The target is a PIN domain-containing protein from the Asgard group.

Target sequence: MLIIIDSSMLMLPAEKKINLSYEFERLLPISFKVVVPEAVLDELKSLIKNGKPSIKQKANLAFQLSRKYQSLESKTRIEVDLEIERLAIEHEAIVATNDSELRLRLRRKGISVIAMYGKNKLELFGDLT

Starting minibinder sequence: SNIEDEIHEIHDLRSEIRGLLRKLLKKNPKARPLHRKYKKLNRESDDIYDRKDEIEKREPSEEDKKELKELKKKAKKIIKELKKIIKELEKLL

Predicted complex (target, then binder):
């Protein structure tokens, strides 16, 4: 099972008391691998360079955390949300995101999503088929 | 939002049932109908959350306000059903 993770989810440990590995293992009864799209890495680099001070700090932590994960080749480096959707379809992956706009769009397409649900916890929206 | 308490309670109940089902599904075939009902209630809960988020992205109309009240009622029914599943699963331990 591939989990495609985006910038918003990678930034959660800097914002909340959340351990991503623990939460993914709690939610998924099967083996999984977390992958970071190249487009997401580029987005984090842009936030590190151009963001407000508080955002730079969170983005830098998220980028350091992303080094633990294998990168996933991206066909485009712009319109990151569309690229995440394309990759999720191509790889039959689930997506981990804290962006509600992205979650709703993915869910309408039948893509399962790991996102914030309640206080400091993640939930799986959709089924593991 | 208006249904925030119900959503938090549903999340907690889903987590509890997930733990119980991990213990029981290999051991006791009576857990299988409860697992199917749990999965159905999870889909309904996910749809409620998604619809709530869609509505909350805009200024709610009067029809939207009525729908939010109906979503809250549905969430309360789901809570009741999830609690029943917990009781039945506990009998199977």
């Amino acid at each position: 099972m591939l989990i495609i993770i985006d910038s918003s989810m990678l930034m959660l440990p800097a914002e909340k008391k959340i351990n991503l590995s623990y939460e993914f293992e709690r939610l998924l009864p099967i083996s999984f691998k977390v992958v970071v799209p190249e487009a997401v890495l580029d987005e984090l680099k842009s936030l590190i360079k151009n963001g407000k001070p508080s955002i730079k700090q969170k983005a830098n932590l998220a980028f350091q955390l992303s080094r633990k994960y294998q990168s996933l080749e991206s066909k485009t480096r712009i319109e990151v949300d569309l690229e995440i959707e394309r990759l999720a379809i191509e790889h039959e992956a689930i997506v981990a995101t804290n962006d509600s706009e992205l979650r709703l769009r993915l869910r309408r397409k039948g893509i399962s999503v790991i996102a914030m649900y309640g206080k400091n916890k993640l939930e799986l929206f959709g089924d593991l088929t | 939002s208006n249904i925030e308490d119900e959503i938090h309670e549903i999340h907690d109940l889903r987590s509890e049932i997930r733990g119980l089902l991990r213990k029981l599904l290999k051991k006791n075939p009576k857990a299988r109908p409860l697992h199917r009902k749990y999965k159905k209630l999870n889909r309904e809960s996910d749809d409620i959350y998604d619809r709530k988020d869609e509505i909350e992205k805009r200024e709610p109309s009067e029809e939207d306000k009525k729908e939010l009240k109906e979503l809250k009622k549905k969430a309360k029914k789901i809570i009741k059903e999830l609690k029943k599943i917990i009781k039945e699963l506990e009998k199977l331990l």

All structures and effects on binding described here are computational predictions, not measurements.

The first variant is H11→G + E54→D, and its predicted effect on binding is neutral. In the starting design, H11 on the binder's first helix rests against target Y117, K121 and E123 and hydrogen bonds to E123. Glycine, with no side chain, gives up nearly all of this. On the second helix, E54 only grazes target L104 and R108, and aspartate makes no lasting contact. New contacts, from binder I10 to target Y117 and binder S15 to target R26, may offset the losses. The starting design remains the baseline, the best design so far and the one on which the next variant is built.

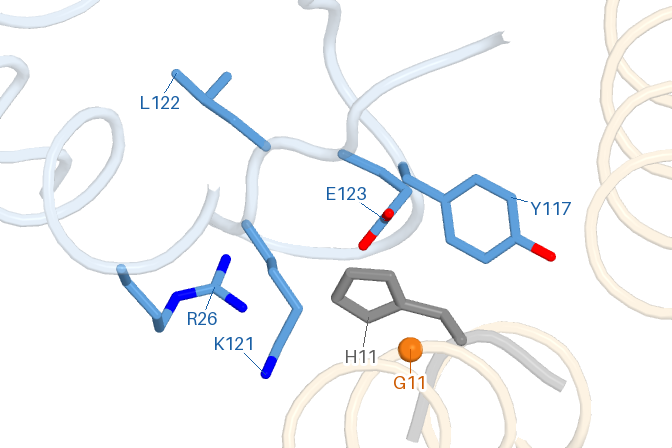
H11→G, with the old side chain in gray, the new residue in orange, and target R26, Y117, K121, L122 and E123 in blue. Throughout, dashed lines are the polar contacts of just the one model drawn; the text follows the consensus of the predictions, so the two can differ.

Judged against the baseline, D46→F + Y49→W confers greatly diminished predicted binding. Both positions lie on the second helix, where D46 touches target F125 and hydrogen bonds to the backbone of G126, while Y49 nestles among target R103, Y117 and F125. The variant cannot be placed reliably on the target, so its contacts are unknown. Bulkier rings may crowd this patch, and phenylalanine cannot keep the aspartate's hydrogen bond, but either change could be responsible.

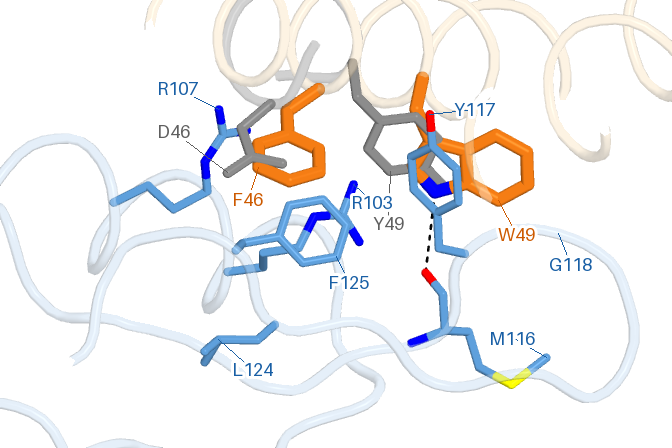
Y49→W and D46→F, with target R103, R107, M116, Y117, G118, L124 and F125.

For the I7→V + R14→V variant, we'd expect binding to be weaker than the baseline's. On the first helix, I7 leans on target Y117, and R14 forms a salt bridge with target E123 and a hydrogen bond to the backbone of L124. No dependable arrangement emerges for the variant. Valine only trims isoleucine, whereas it removes arginine's charge and reach, which makes R14→V the likelier cause.

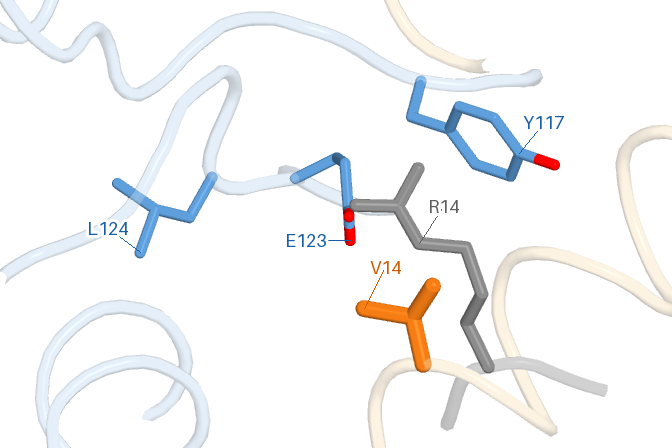
R14→V beside target Y117, E123 and L124.

When you put R22→L + D50→E into the binder, predicted affinity for the target falls. R22, on the first helix, donates a hydrogen bond to the backbone of target R26, which a leucine side chain cannot do. D50, on the second, pairs with target R103 and R107 and lies against L104. Glutamate keeps the charge, but its extra length may misplace it. The variant's position on the target is too uncertain to check either idea.

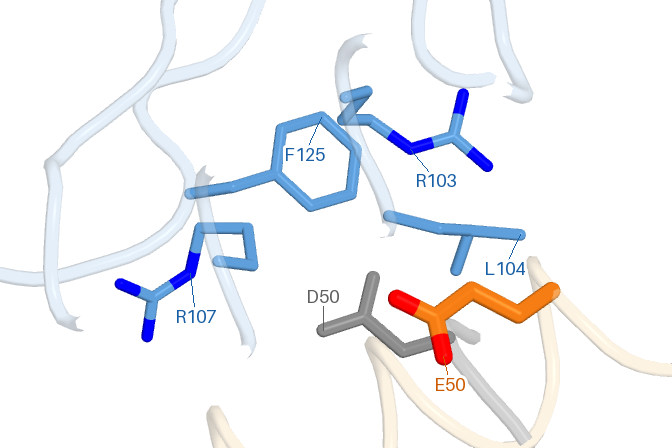
D50→E with target R103, L104, R107 and F125.

The computed effect of R18→Y + Y49→E on binding is strongly negative. R18, on the first helix, sits near the like charge of target R26 but also forms a salt bridge with E123, so tyrosine removes an attraction along with a possible repulsion. At binder position 49, glutamate puts a charge where a ring met target Y117 and F125. Losing that aromatic packing is a plausible cost, though there is no trustworthy model of the new contacts.

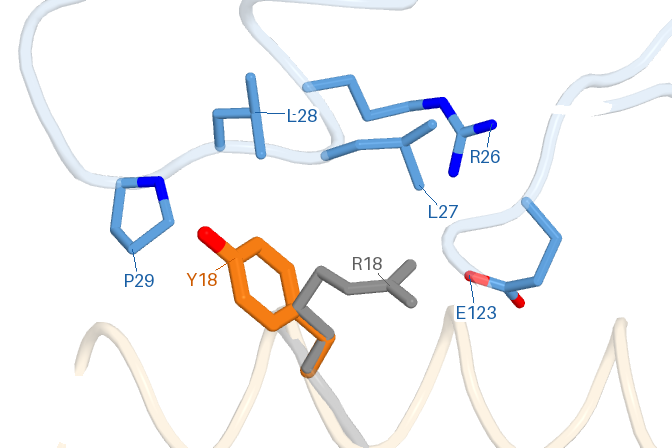
R18→Y, with the variant overlaid on the baseline's pose, near target R26, L27, L28, P29 and E123.

Compared with the baseline, D53→S confers essentially no change in modelled binding. This second-helix aspartate forms a salt bridge with target R103. Serine hydrogen bonds to the same arginine and touches target L104, while binder R22 gains a hydrogen bond to the backbone of target E25. A negative charge therefore seems dispensable at position 53. The change is not carried forward.

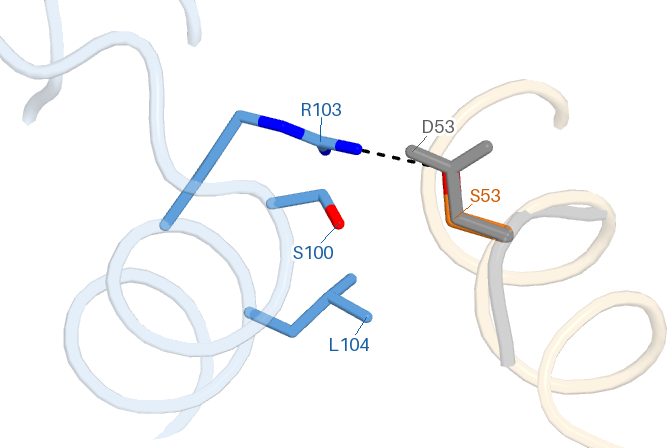
D53→S next to target S100, R103 and L104.

With H8→D, we'd expect stronger binding than the baseline's. H8, on the first helix, lies against target G118, whereas aspartate only brushes G118, K119 and K121. Binder H11 moves its hydrogen bond from target E123 to the backbone of L122, binder S15 gains one to target R26, and binder S45 loses one to target Y117. These exchanges do not clearly explain the gain, although a negative charge may suit a target loop bearing lysines. This variant becomes the baseline.

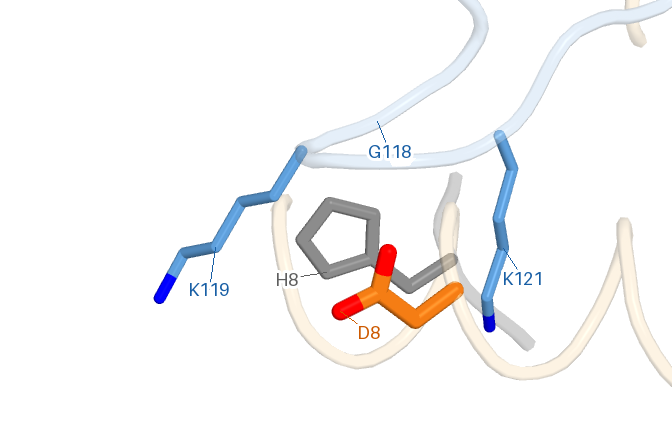
H8→D with target G118, K119 and K121.

Put H11→L + K57→Q into this binder, and predicted affinity falls sharply. Leucine still touches target Y117, K121 and E123 but cannot make histidine's hydrogen bond to the backbone of L122. On the second helix, K57 hydrogen bonds to target S100 and rests on E101, while glutamine hardly reaches them. The bond from binder S15 to target R26 also goes. Since glycine is tolerated at position 11 in the first variant, a missing hydrogen bond there is probably not the whole story. A greasy side chain among charged neighbors, or the loss at position 57, may matter more.

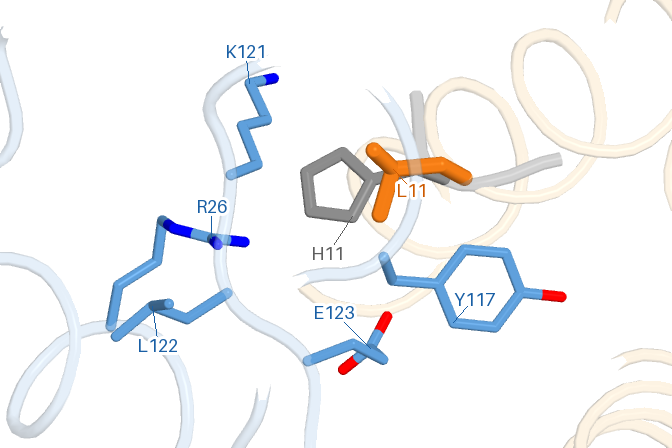
H11→L among target R26, Y117, K121, L122 and E123.

The effect of D12→N on binding is predicted to be neutral. On the first helix, the aspartate's salt bridge with target K121 becomes a hydrogen bond from asparagine. Next door, binder H11 loses its packing against target E123 and its bond to the L122 backbone, but hydrogen bonds to E123 again. An uncharged polar partner appears to serve K121 about as well here, and the baseline keeps D12.

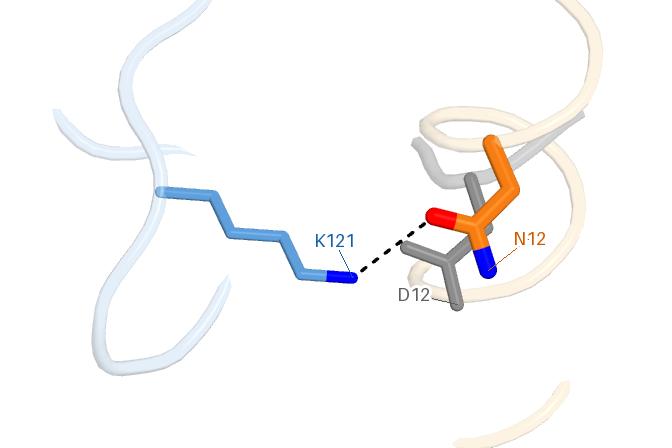
D12→N and target K121.

Judged against the baseline, S15→D confers improved predicted binding. Serine, on the first helix, offers target R26 a hydrogen bond, while aspartate lies against that arginine and forms a salt bridge with it. Matching the positive charge probably accounts for the gain, which comes even though binder K57 loses its hydrogen bond to target S100. The baseline now carries H8→D + S15→D.

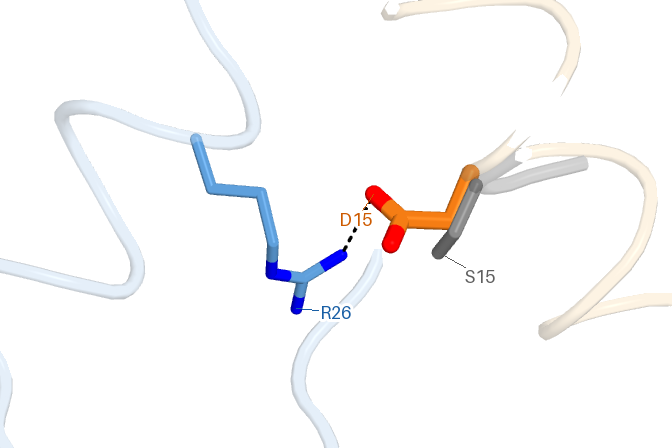
S15→D and target R26.

For the R14→W variant, we'd expect binding to be far weaker than the baseline's. Arginine's slender chain runs along target E123, and its charged tip engages both that glutamate and the backbone of L124. Tryptophan is large too, but rigid and neutral, and the variant finds no convincing placement. Because this change comes alone, it shows that the prediction depends on position 14 and that bulk is no substitute for arginine.

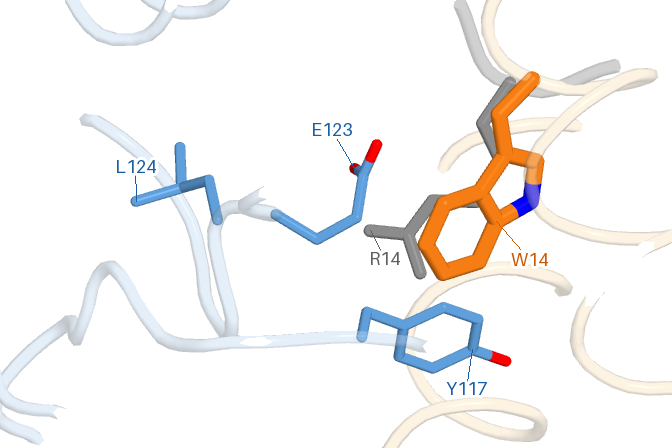
R14→W with target Y117, E123 and L124.

When R14→E + S45→T goes into the binder, computed affinity drops steeply. S45, on the second helix, has only a glancing contact with target Y117, so threonine is the lesser suspect. Glutamate at position 14 would turn a salt bridge with target E123 into a meeting of negative charges. The modelled complex is too uncertain to confirm this, but the result agrees with the other replacements of R14.

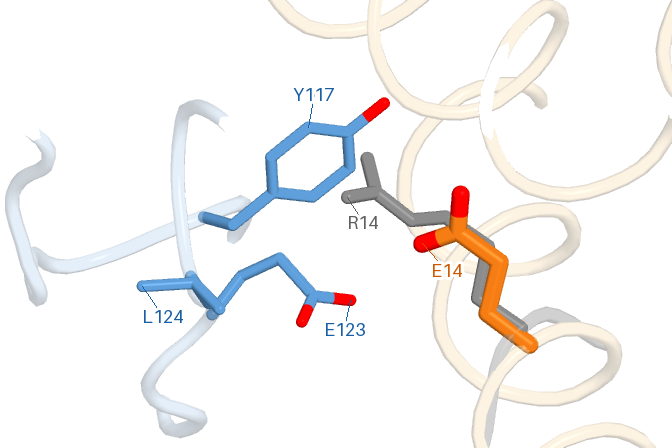
R14→E, with the variant superimposed on the baseline's pose, near target Y117, E123 and L124.

The predicted effect of R14→V + Y49→F on binding is strongly negative. Valine cannot reproduce arginine's bonds to target E123 and L124. Phenylalanine keeps the ring that meets target R103, Y117 and F125 but lacks the hydroxyl, and Y49 in this baseline also hydrogen bonds to the backbone of target G118. The new contacts cannot be read with confidence. Losing R14 could explain the whole drop, so this variant says little about phenylalanine.

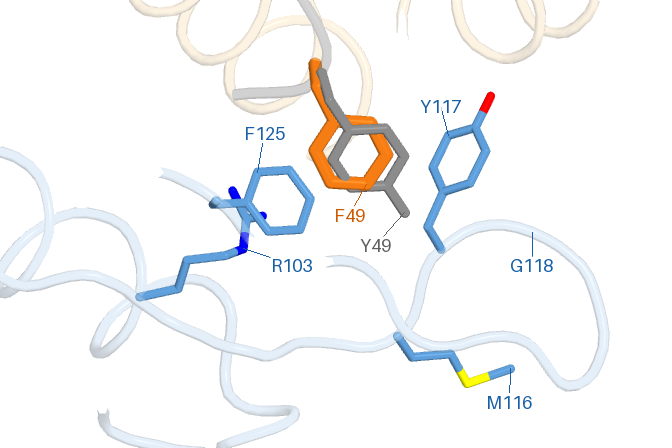
Y49→F among target R103, M116, Y117, G118 and F125.

Relative to the baseline, I10→W + D46→N confers much poorer modelled binding. Tryptophan on the first helix touches target Y117, as isoleucine does. Asparagine stays against target F125 but bonds to the backbone of L124 instead of G126. Binder R14 loses its own bond to L124 and turns to target Y117, while binder R18 and R22 lose contacts with target L27 and E25, respectively. Asparagine may compete with R14, or tryptophan may push it aside. Either way, a residue's contacts can be disturbed by changes elsewhere.

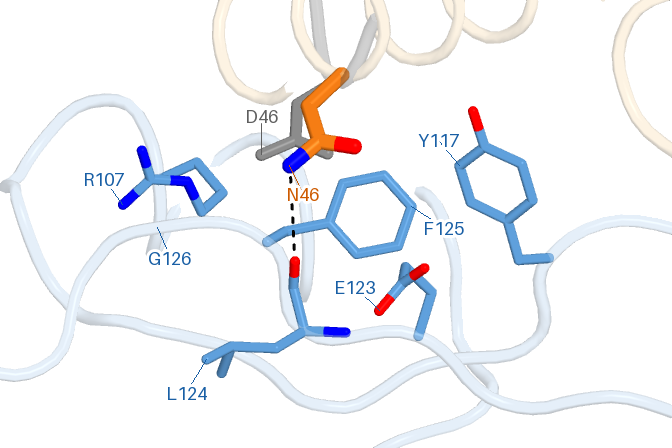
D46→N with target R107, Y117, E123, L124, F125 and G126.

For H11→Q + Y49→F, we'd expect binding to be stronger than the baseline's. H11 by now only rests against the target, whereas glutamine's flexible amide hydrogen bonds to target E123 and the backbone of Y117. F49 keeps the packing with target Y117 and F125 and bonds to Y117 through its own backbone. Binder D15 adds a salt bridge to target K121, and binder D53 gains contact with target Y117. The ring at position 49 seems to matter more than the hydroxyl, though neither change can be credited alone. Both enter the baseline.

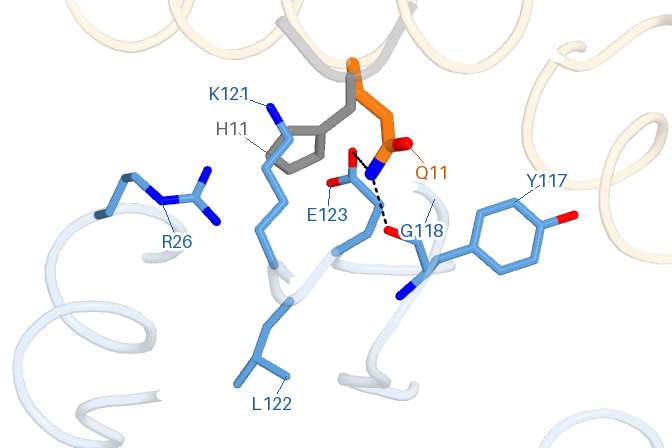
H11→Q among target R26, Y117, G118, K121, L122 and E123.

When you put D53→T + K57→M into the binder, predicted affinity rises. Threonine trades the salt bridge with target R103 for a hydrogen bond, and leaves target Y117 for L104. Methionine gives up lysine's salt bridge with target E101 but lies along S100, E101 and L104. Elsewhere, binder D8 bonds to the backbone of target K119, and binder Q11 shifts its backbone partner from target Y117 to G118. Target Y117 also regains binder I10 and loses its bond to binder F49. Less charged side chains may fit better around target L104, but the two changes are not tested separately. Both are kept.

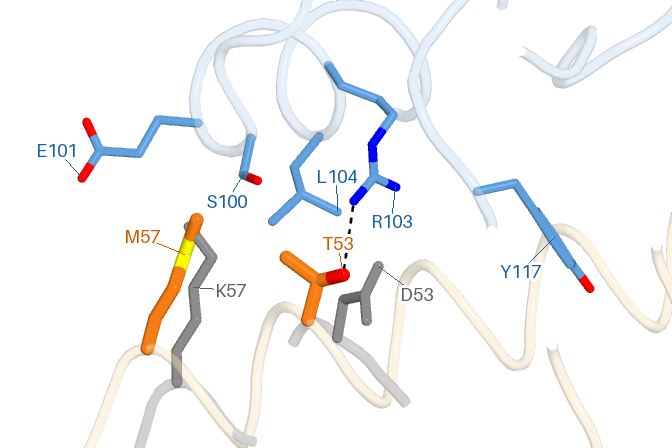
K57→M and D53→T, with target S100, E101, R103, L104 and Y117.

The best design overall carries H8→D + H11→Q + S15→D + Y49→F + D53→T + K57→M. It is predicted to bind far better than the starting design, and its interface is modelled with confidence.

Final sequence: SNIEDEIDEIQDLRDEIRGLLRKLLKKNPKARPLHRKYKKLNRESDDIFDRKTEIEMREPSEEDKKELKELKKKAKKIIKELKKIIKELEKLL

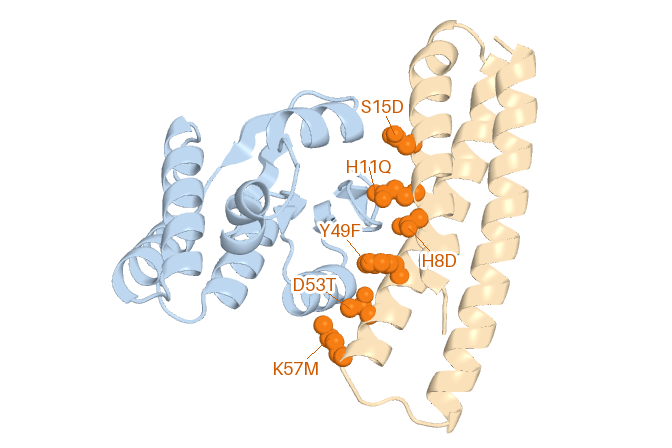
The whole final complex, with the target in pale blue, the binder in pale orange, and side chains that differ from the start as orange spheres.

On the binder's first helix, the predictions most clearly favor arginine at position 14, reaching target E123 and the backbone of L124. Around it they favor aspartates at positions 8 and 15, facing target K119, K121 and R26, while position 12 accepts aspartate or asparagine. Glutamine at position 11 bonds to the backbone of target G118, K121 and L122 in the final model, and binder I7 and I10 cover target Y117.

On the second helix, they favor phenylalanine or tyrosine at position 49, against target Y117 and F125. The best design keeps D46 at the backbone of target G126, and D47 and D50 opposite the basic patch of target R103 and R107. Threonine at 53 and methionine at 57 are favored together around target L104.

The predictions argue against replacing binder R14 or disturbing its contacts. With less certainty, because each came with a second change, they also disfavor tryptophan at 10, leucine at 11, phenylalanine or asparagine at 46, tryptophan or glutamate at 49, glutamate at 50, glutamine at 57, and the loss of binder R18 or R22.